# Antibody Fv substitutions against a PaaI family thioesterase

The target is a PaaI family thioesterase from Novosphingobium: MAAPVPVMEMDALQQLLLGAFPVEVHGRLGRVVDLVPGRVRMRLDPGPESLRPGNLVSGPTQMGLVDVAAYAVVLAHIGPQPMAVTSSLTINFLRGATLAPVFADAALLKLGRRLATIDVRLWQHDAHTLVAQATAIYALPA

The starting Fv, numbered sequentially along each chain: VH: QVQLQQSGAELMKPGASVKISCKSTGYTFTNFLFEWIKQRPGHGLEWIGEIFFLTGYTNYNEKFKGKATFTADTSSNTAYMQLSSLTFEDSAVYYCARRDFTPGGRYYDYWGQGTSVTVSS VL: DIVMTQSPSSLSASLGGRVTITCKASQDIRGWLGWYQHRPGKGPRLLIHYTDRLLPGIPSRFSGGGSGRDYSFNISNLEPEDIATYYCLQRYSGSTFGGGTKLEIK

The predicted pose of the binder on its target:
Amino acid sequence: MAAPVPVMEMDALQQLLLGAFPVEVHGRLGRVVDLVPGRVRMRLDPGPESLRPGNLVSGPTQMGLVDVAAYAVVLAHIGPQPMAVTSSLTINFLRGATLAPVFADAALLKLGRRLATIDVRLWQHDAHTLVAQATAIYALPA
Amino acid sequence: QVQLQQSGAELMKPGASVKISCKSTGYTFTNFLFEWIKQRPGHGLEWIGEIFFLTGYTNYNEKFKGKATFTADTSSNTAYMQLSSLTFEDSAVYYCARRDFTPGGRYYDYWGQGTSVTVSS
Amino acid sequence: DIVMTQSPSSLSASLGGRVTITCKASQDIRGWLGWYQHRPGKGPRLLIHYTDRLLPGIPSRFSGGGSGRDYSFNISNLEPEDIATYYCLQRYSGSTFGGGTKLEIK
Repeated sequence: MAAPVPVMEMDALQQLLLGAFPVEVHGRLGRVVDLVPGRVRMRLDPGPESLRPGNLVSGPTQMGLVDVAAYAVVLAHIGPQPMAVTSSLTINFLRGATLAPVFADAALLKLGRRLATIDVRLWQHDAHTLVAQATAIYALPA
Repeated sequence: QVQLQQSGAELMKPGASVKISCKSTGYTFTNFLFEWIKQRPGHGLEWIGEIFFLTGYTNYNEKFKGKATFTADTSSNTAYMQLSSLTFEDSAVYYCARRDFTPGGRYYDYWGQGTSVTVSS
Repeated sequence: DIVMTQSPSSLSASLGGRVTITCKASQDIRGWLGWYQHRPGKGPRLLIHYTDRLLPGIPSRFSGGGSGRDYSFNISNLEPEDIATYYCLQRYSGSTFGGGTKLEIK
């Protein structure tokens, strides 16, 4: 069986994400910057509202980006099904994230009929030096 | 099976506006979008843009921003494209297409028969 | 804007033969290339998406390949219904058709 390929192009995926979330959160969604089979890359440019003491990007901001990136890679491969929902999300914070672009690399580990399992890696300067790693599980609509 | 029926041919004058319809019938997934494509006589295909039917979000080719406007009527399963400020360069056959996404990351495409728009003085 | 350069603009081949059509993108499009068939008197139809994935119902004598900026489309065992104009379409950034290739069968 061939590996899944994306069925939604990046521009269409970006528009679907904007439509799935209220306008007041659009600044925290990030942008789709790459999409290949089984993998999406998101970029978030954090603003002051995303910081915690020490000028570090907050945990809640990082968790939000993880969730959006996992959602994005799922929707890219199943189409515009906004009722796909997060079932679980576990995140490991590995390094402090500074006020700089945050990239999220989301990779499908499995795309089943009812569930998708996604590995998400956050990084800033070097994709091999992670600021966080997460595993997300999405429940897929019937 | 999904079928797309487009509105009939239009003979228009420069400066006018025209609205083309694309009605979808048959079984539908909840998960689809419409695309619009232009073909001038003696030319190839041009992608105009797309509309997500359920949300109404649109994505336009930059070349057609201000020229084309997409709308959708979910109650009648009909997509529309309006072309404004017509010039003879807008004379073309316009196709609507629908992309239905299936489980497992595959999709089907369906095409209308085309609508001929002729702009002449 | 990503420019798609499609070659050749026309070609002629024998029944049962094989043809190759190419498209070159002005930048890396990461495999985001589809191939459309437009037969006279019919609407276009999508044959292949994302470089090499055939849509349901498309015969395996159609195939695609390539990567980066360079993509190809092949038809083997040509049949009379293959008389058409073929277009590549990139979907990496916006959506841009190639100029088309008119196929005639002798």

All structures and changes in binding described here were predicted by computation, and none was measured.

## Around the target's N-terminal loop

The first step combined heavy-chain G105F with light-chain R91M, and computed binding went down sharply. In the parent, G105 in CDR-H3 had grazed the target's V5, V7 and H77, while R91 in CDR-L3 lay against E9 and formed a salt bridge with it. The variant could not be placed reliably on the target. Methionine cannot pair with a carboxylate, and phenylalanine may have been too bulky for a glycine site, so either could have been responsible.

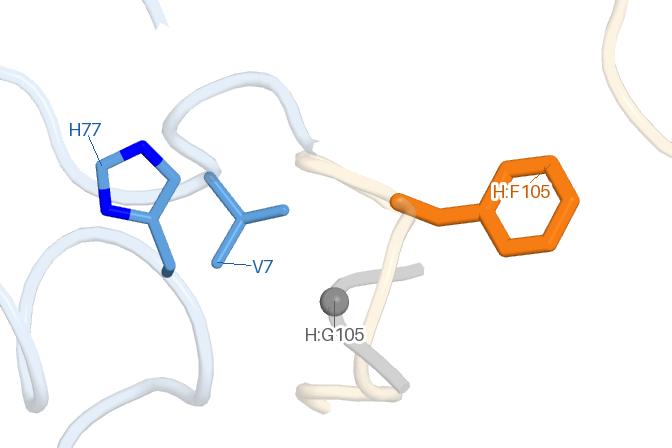
Heavy-chain G105F near target V7 and H77, laid onto the parent's pose, with the old residue gray, the new one orange and the target blue. These views use one predicted model apiece and draw its polar contacts as dashes; only those that persist from model to model count as bonds in the text.

With heavy-chain F101L and light-chain Y50T, predicted affinity fell steeply. F101 in CDR-H3 had rested on the target's V7, G79 and P80, and Y50 in CDR-L2 on V5 and P37. No dependable complex emerged. Leucine kept a hydrophobic side chain, whereas threonine was probably too short to cover the valine and proline as tyrosine had.

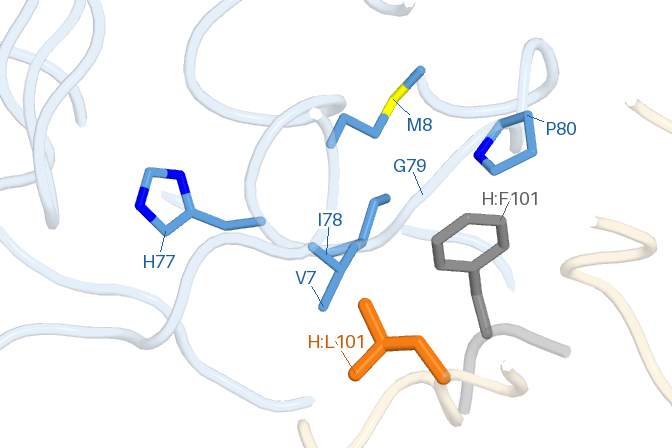
Heavy-chain F101L among target V7, G79 and P80.

Heavy-chain T58N with light-chain R91S also sent computed binding far down. T58 in CDR-H2 had only brushed the target's Q15, so it had little contact to lose. The binding mode was uncertain, but serine has neither the reach nor the charge for R91's salt bridge with E9, making it the likelier cause.

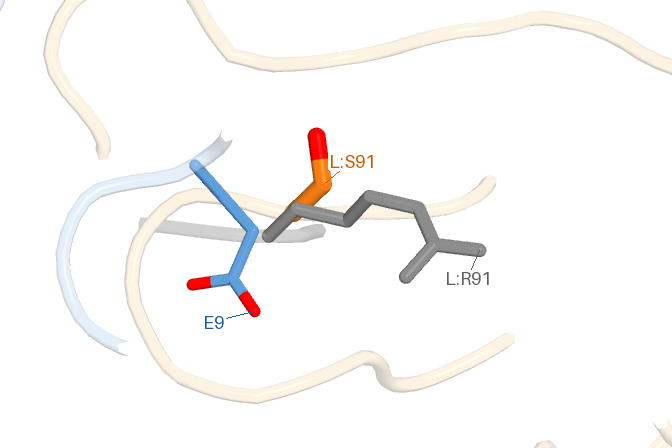
Light-chain R91S beside target E9.

Next came heavy-chain F32Y/Y107S, and the fall in predicted affinity was large. Position 32 in CDR-H1 went from no consistent contact to a glancing one with the target's P80. In CDR-H3, Y107 had leaned on V7, and serine made no lasting contact in its place. Uncovering that hydrophobic valine plausibly cost more than the new hydroxyl at 32 could return.

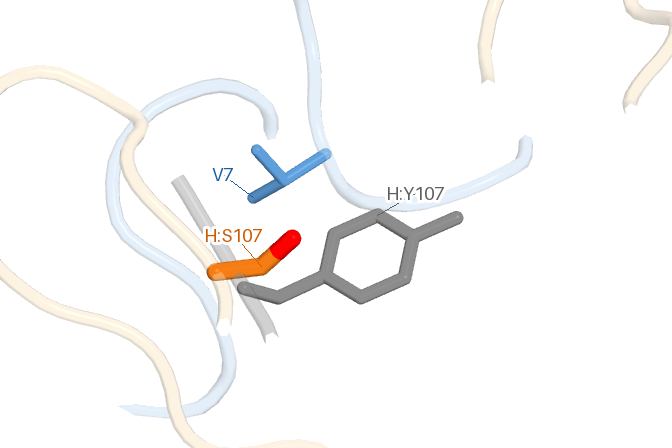
Heavy-chain Y107S beside target V7.

Computed binding dropped a long way with heavy-chain N59R and light-chain Y50V. N59 in CDR-H2 had been at the fringe of the target's D11 and A12, and the variant's position was too uncertain to show whether arginine reached the aspartate. Valine at 50 was hydrophobic but much smaller than tyrosine, hinting that covering V5 and P37 took a broad side chain.

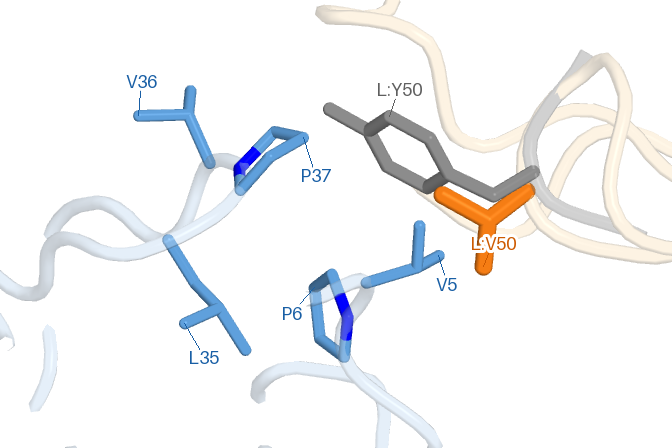
Light-chain Y50V near target V5 and P37.

## The target's first helix and the D34–V36 strand

Pairing heavy-chain Y57R with light-chain G94V left predicted affinity essentially unchanged. Arginine in CDR-H2 kept tyrosine's contact with the target's L18 and G19, as its long aliphatic stem allows, and added hydrogen bonds to the side chain and backbone of Q15. In CDR-L3, V94 retained glycine's hydrogen bond to D11, which came from the main chain. Meanwhile, heavy-chain N31 lost its hydrogen bond to the I78 backbone. The gains and losses may have canceled, and the parent was kept.

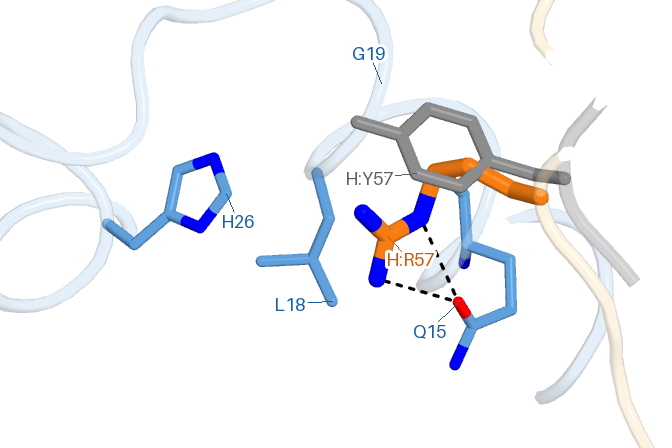
Heavy-chain Y57R near target Q15, L18 and G19.

Light-chain R30S/Y92F brought a steep fall in predicted affinity. R30 in CDR-L1 had formed a salt bridge with the target's D34 and lain across V36, and Y92 in CDR-L3 had touched M10. The variant had no trustworthy placement. Phenylalanine removed only a hydroxyl, so the lost positive charge opposite D34 was the stronger suspect.

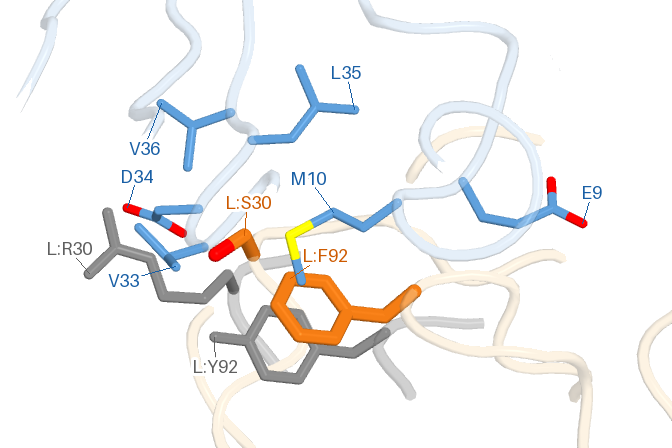
Light-chain R30S/Y92F near target M10, D34 and V36, superimposed on the parent's pose.

For light-chain R91L/Y92F, computed binding again went down heavily. The model settled on no clear arrangement. Leucine could offer nonpolar contact but no charge for the target's E9. Methionine, serine and leucine at 91 had now all accompanied large drops, which pointed toward a need for the arginine, although each came with a second substitution.

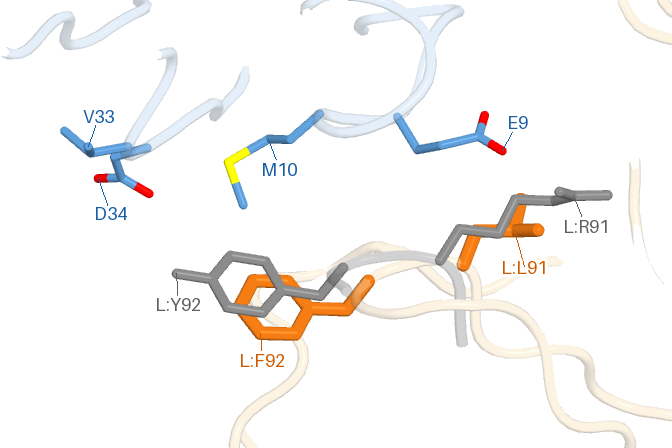
Light-chain R91L/Y92F next to target E9 and M10.

## The heavy-chain loops and CDR-L2

Predicted affinity fell far below the parent's with heavy-chain F101S/R106L. Both sit in CDR-H3, where F101 had covered the target's V7, G79 and P80, and R106 had just skimmed V7. No reliable pose was found. Serine put a small polar group against a nonpolar patch, and removing the arginine may also have disturbed the loop.

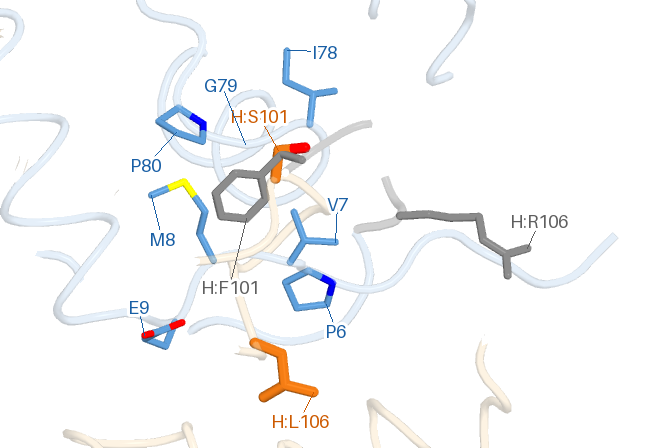
Heavy-chain F101S/R106L near target V7, G79 and P80, overlaid on the parent's pose.

The step with heavy-chain G105D and light-chain R53D drove computed binding strongly down. R53 in CDR-L2 had hydrogen-bonded to the backbone of the target's A3 and rested against V5. Aspartate is shorter and cannot donate a hydrogen bond to a backbone carbonyl, and at 105 it would bring charge close to V5 and V7. These were inferences from the parent, since the variant's placement was unresolved.

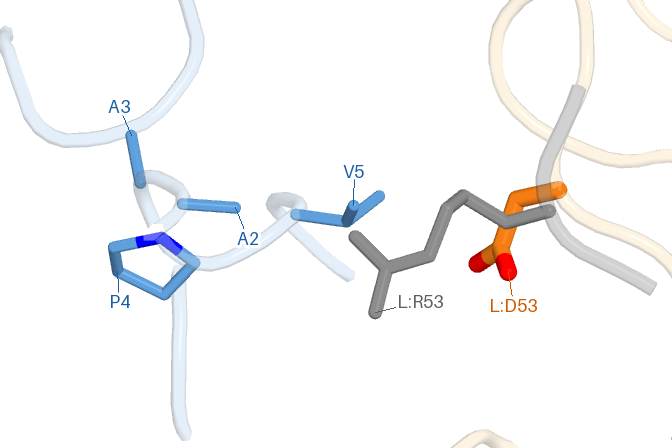
Light-chain R53D beside target A3 and V5.

Heavy-chain F52H/N59F, both in CDR-H2, produced a large fall in predicted affinity. F52 had contacted the target's M8, A12 and P80. Histidine stayed on P80 and hydrogen-bonded to its backbone, but let go of the other two. F59 settled against D11 and Q15, while heavy-chain T55 picked up P82 and F101 picked up I78. These additions did not explain the drop. Possibly the lost hydrophobic contact mattered more, or phenylalanine was a poor neighbor for polar helix residues.

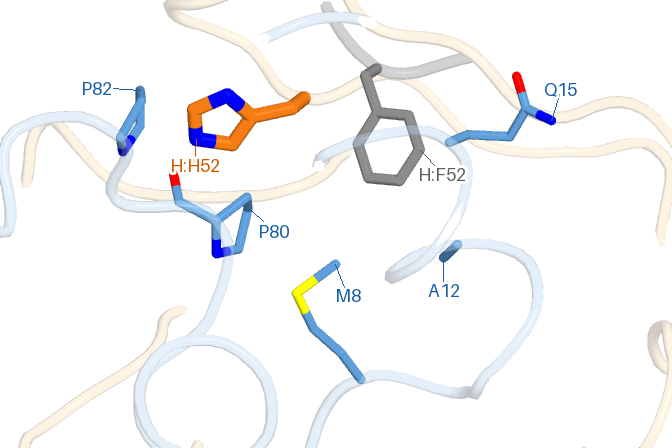
Heavy-chain F52H among target M8, A12 and P80.

## Around target V5, V7 and the neighboring strand

Under light-chain R30I/H49I, computed binding went down by a wide margin. The pose was indeterminate. Isoleucine at 30 might have suited the target's V36, but like serine it could not form a salt bridge with D34. H49, a framework residue, had lain against V5, and a branched side chain may have fitted there less well than the flat ring.

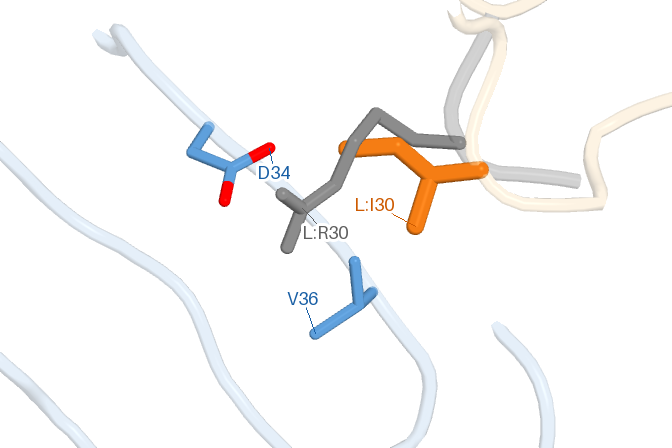
Light-chain R30I near target D34 and V36, set onto the parent's pose.

Combining heavy-chain R106L with light-chain H49G made predicted affinity fall sharply. Glycine removed the side chain that had met the target's V5, while leucine replaced an arginine only lightly in touch with V7. The model gave no firm placement, and because both positions had figured in earlier drops, the blame could not be divided.

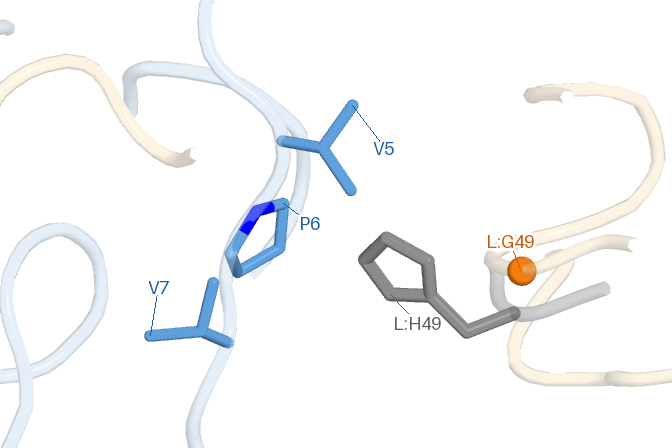
Light-chain H49G beside target V5, P6 and V7.

Heavy-chain F101Y with light-chain Y50D took computed binding well below the parent's, another large loss. The complex could not be modelled with confidence. Tyrosine added a hydroxyl near the target's V7, G79 and P80. Aspartate was the more drastic substitution, putting a short, charged group where a ring had covered V5 and P37.

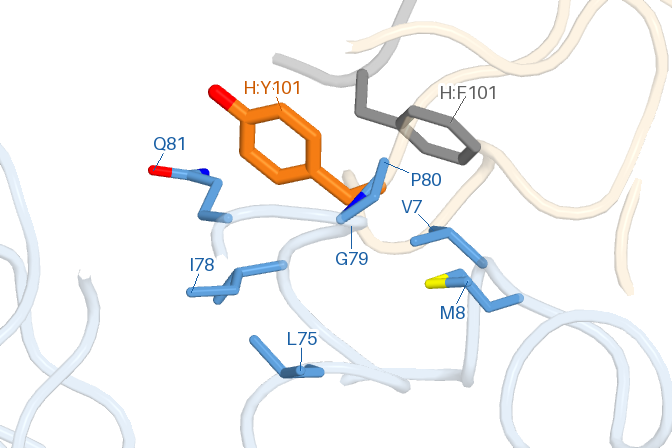
Heavy-chain F101Y near target V7, G79 and P80, shown on the parent's pose.

With light-chain W32F/Y92R, predicted affinity rose. W32 in CDR-L1 had contacted the target's P6, M8, E9 and L35 and hydrogen-bonded to the L35 backbone. The smaller phenylalanine kept only the nonpolar contacts with P6 and L35. R92 gave up tyrosine's contact with M10, formed a salt bridge with D34 and took over the hydrogen bonding to the L35 backbone. Heavy-chain N31 lost its bond to I78. The smaller ring may have made room for arginine to reach the strand, though neither substitution was tried alone. This variant became the parent.

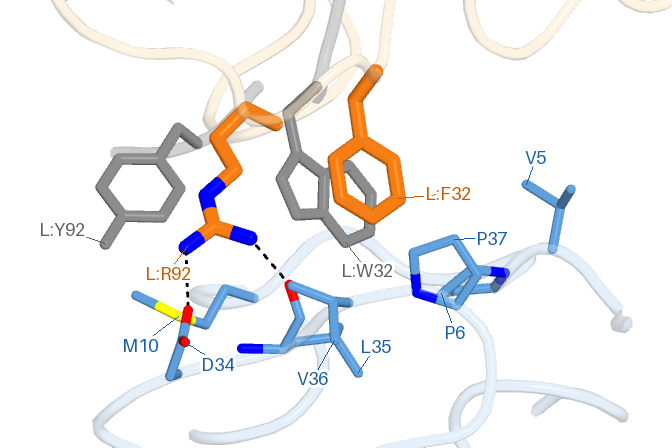
Light-chain W32F/Y92R near target P6, M10, D34 and L35.

On that new parent, heavy-chain F101I and light-chain Y50E sent computed binding steeply down. F101 by then rested only on the target's V7, which isoleucine could in principle also do, but no credible pose was obtained. Glutamate was a poor chemical match for V5 and P37. Every replacement of Y50 had removed the ring and accompanied a large drop, making it the likelier cause.

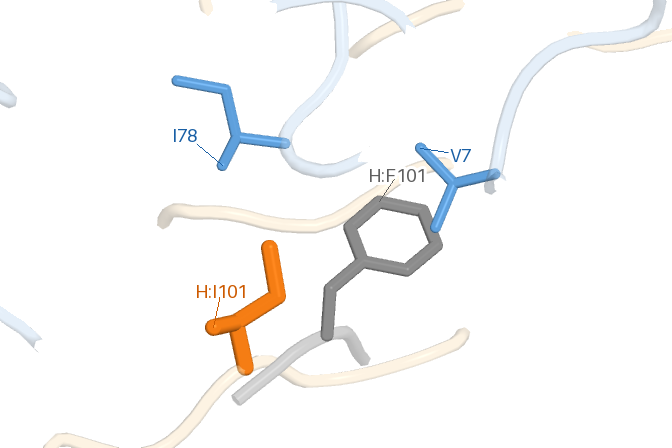
Heavy-chain F101I near target V7 and I78, placed on the parent's pose.

Heavy-chain F101V with light-chain R30K made computed binding go up. Valine kept the contact with the target's V7, and lysine kept the salt bridge with D34. Elsewhere in the heavy chain, N31 regained its hydrogen bond to the I78 backbone, T55 formed one to the P80 backbone, and P103 reached G112, while F52 left M8. A smaller residue at 101 may have let the loops settle closer, but lysine's share was unknown. The result also suggested that earlier drops involving F101 owed much to the accompanying substitutions. Both changes were carried forward.

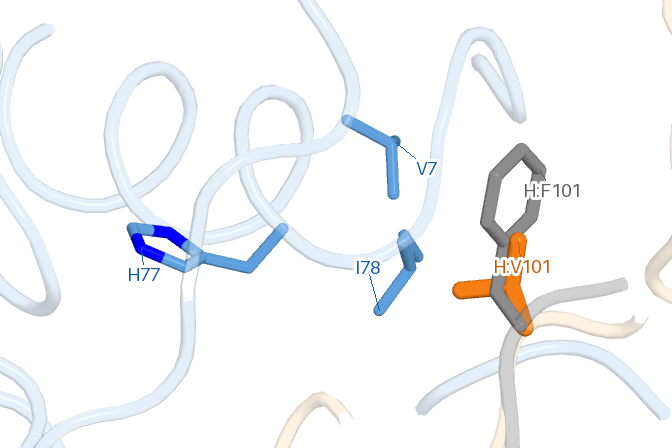
Heavy-chain F101V near target V7, H77 and I78.

## The interface as a whole

The best design carried heavy-chain F101V and light-chain R30K/W32F/Y92R, and its predicted affinity was far above that of the starting Fv, with a confidently modelled interface.

Its sequence: VH: QVQLQQSGAELMKPGASVKISCKSTGYTFTNFLFEWIKQRPGHGLEWIGEIFFLTGYTNYNEKFKGKATFTADTSSNTAYMQLSSLTFEDSAVYYCARRDVTPGGRYYDYWGQGTSVTVSS VL: DIVMTQSPSSLSASLGGRVTITCKASQDIKGFLGWYQHRPGKGPRLLIHYTDRLLPGIPSRFSGGGSGRDYSFNISNLEPEDIATYYCLQRRSGSTFGGGTKLEIK

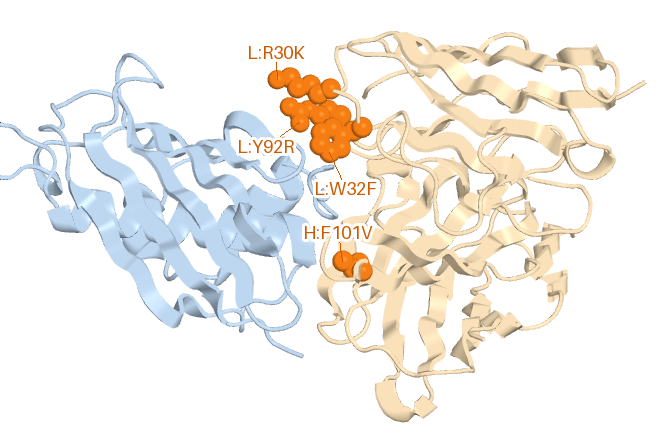
The final complex, with the target pale blue, the binder pale orange and the side chains that differ from the start as orange spheres.

Since substitutions always came in pairs, the preferences of single positions remained inferences. The predictions favored positive charge facing the target's D34, supplied by light-chain K30 and R92, with R92 also hydrogen-bonding to the L35 backbone. They favored broad side chains over the nonpolar surface formed by the N-terminal loop and the nearby strand: light-chain H49 and Y50 on V5, Y50 on P37, and F32 on P6, L35 and V36. Light-chain R53 and heavy-chain Y107 added hydrogen bonds to that loop's backbone.

On the heavy-chain side, a small hydrophobic residue at 101 was enough for the target's V7. Aromatic F52 and Y57 covered P80, although arginine at 57 had been tolerated in one pairing. Polar N31 and T55 bonded to the backbone of I78 and P80, and P103 met G112 and R113.

The predictions argued against small or acidic residues at light-chain 50, an acid at light-chain 53, an uncharged residue at light-chain 30, and stripping down light-chain H49 or heavy-chain Y107. They also favored keeping heavy-chain G105 and R106 and light-chain R91, even though R91's salt bridge with the target's E9 was not among the final design's contacts.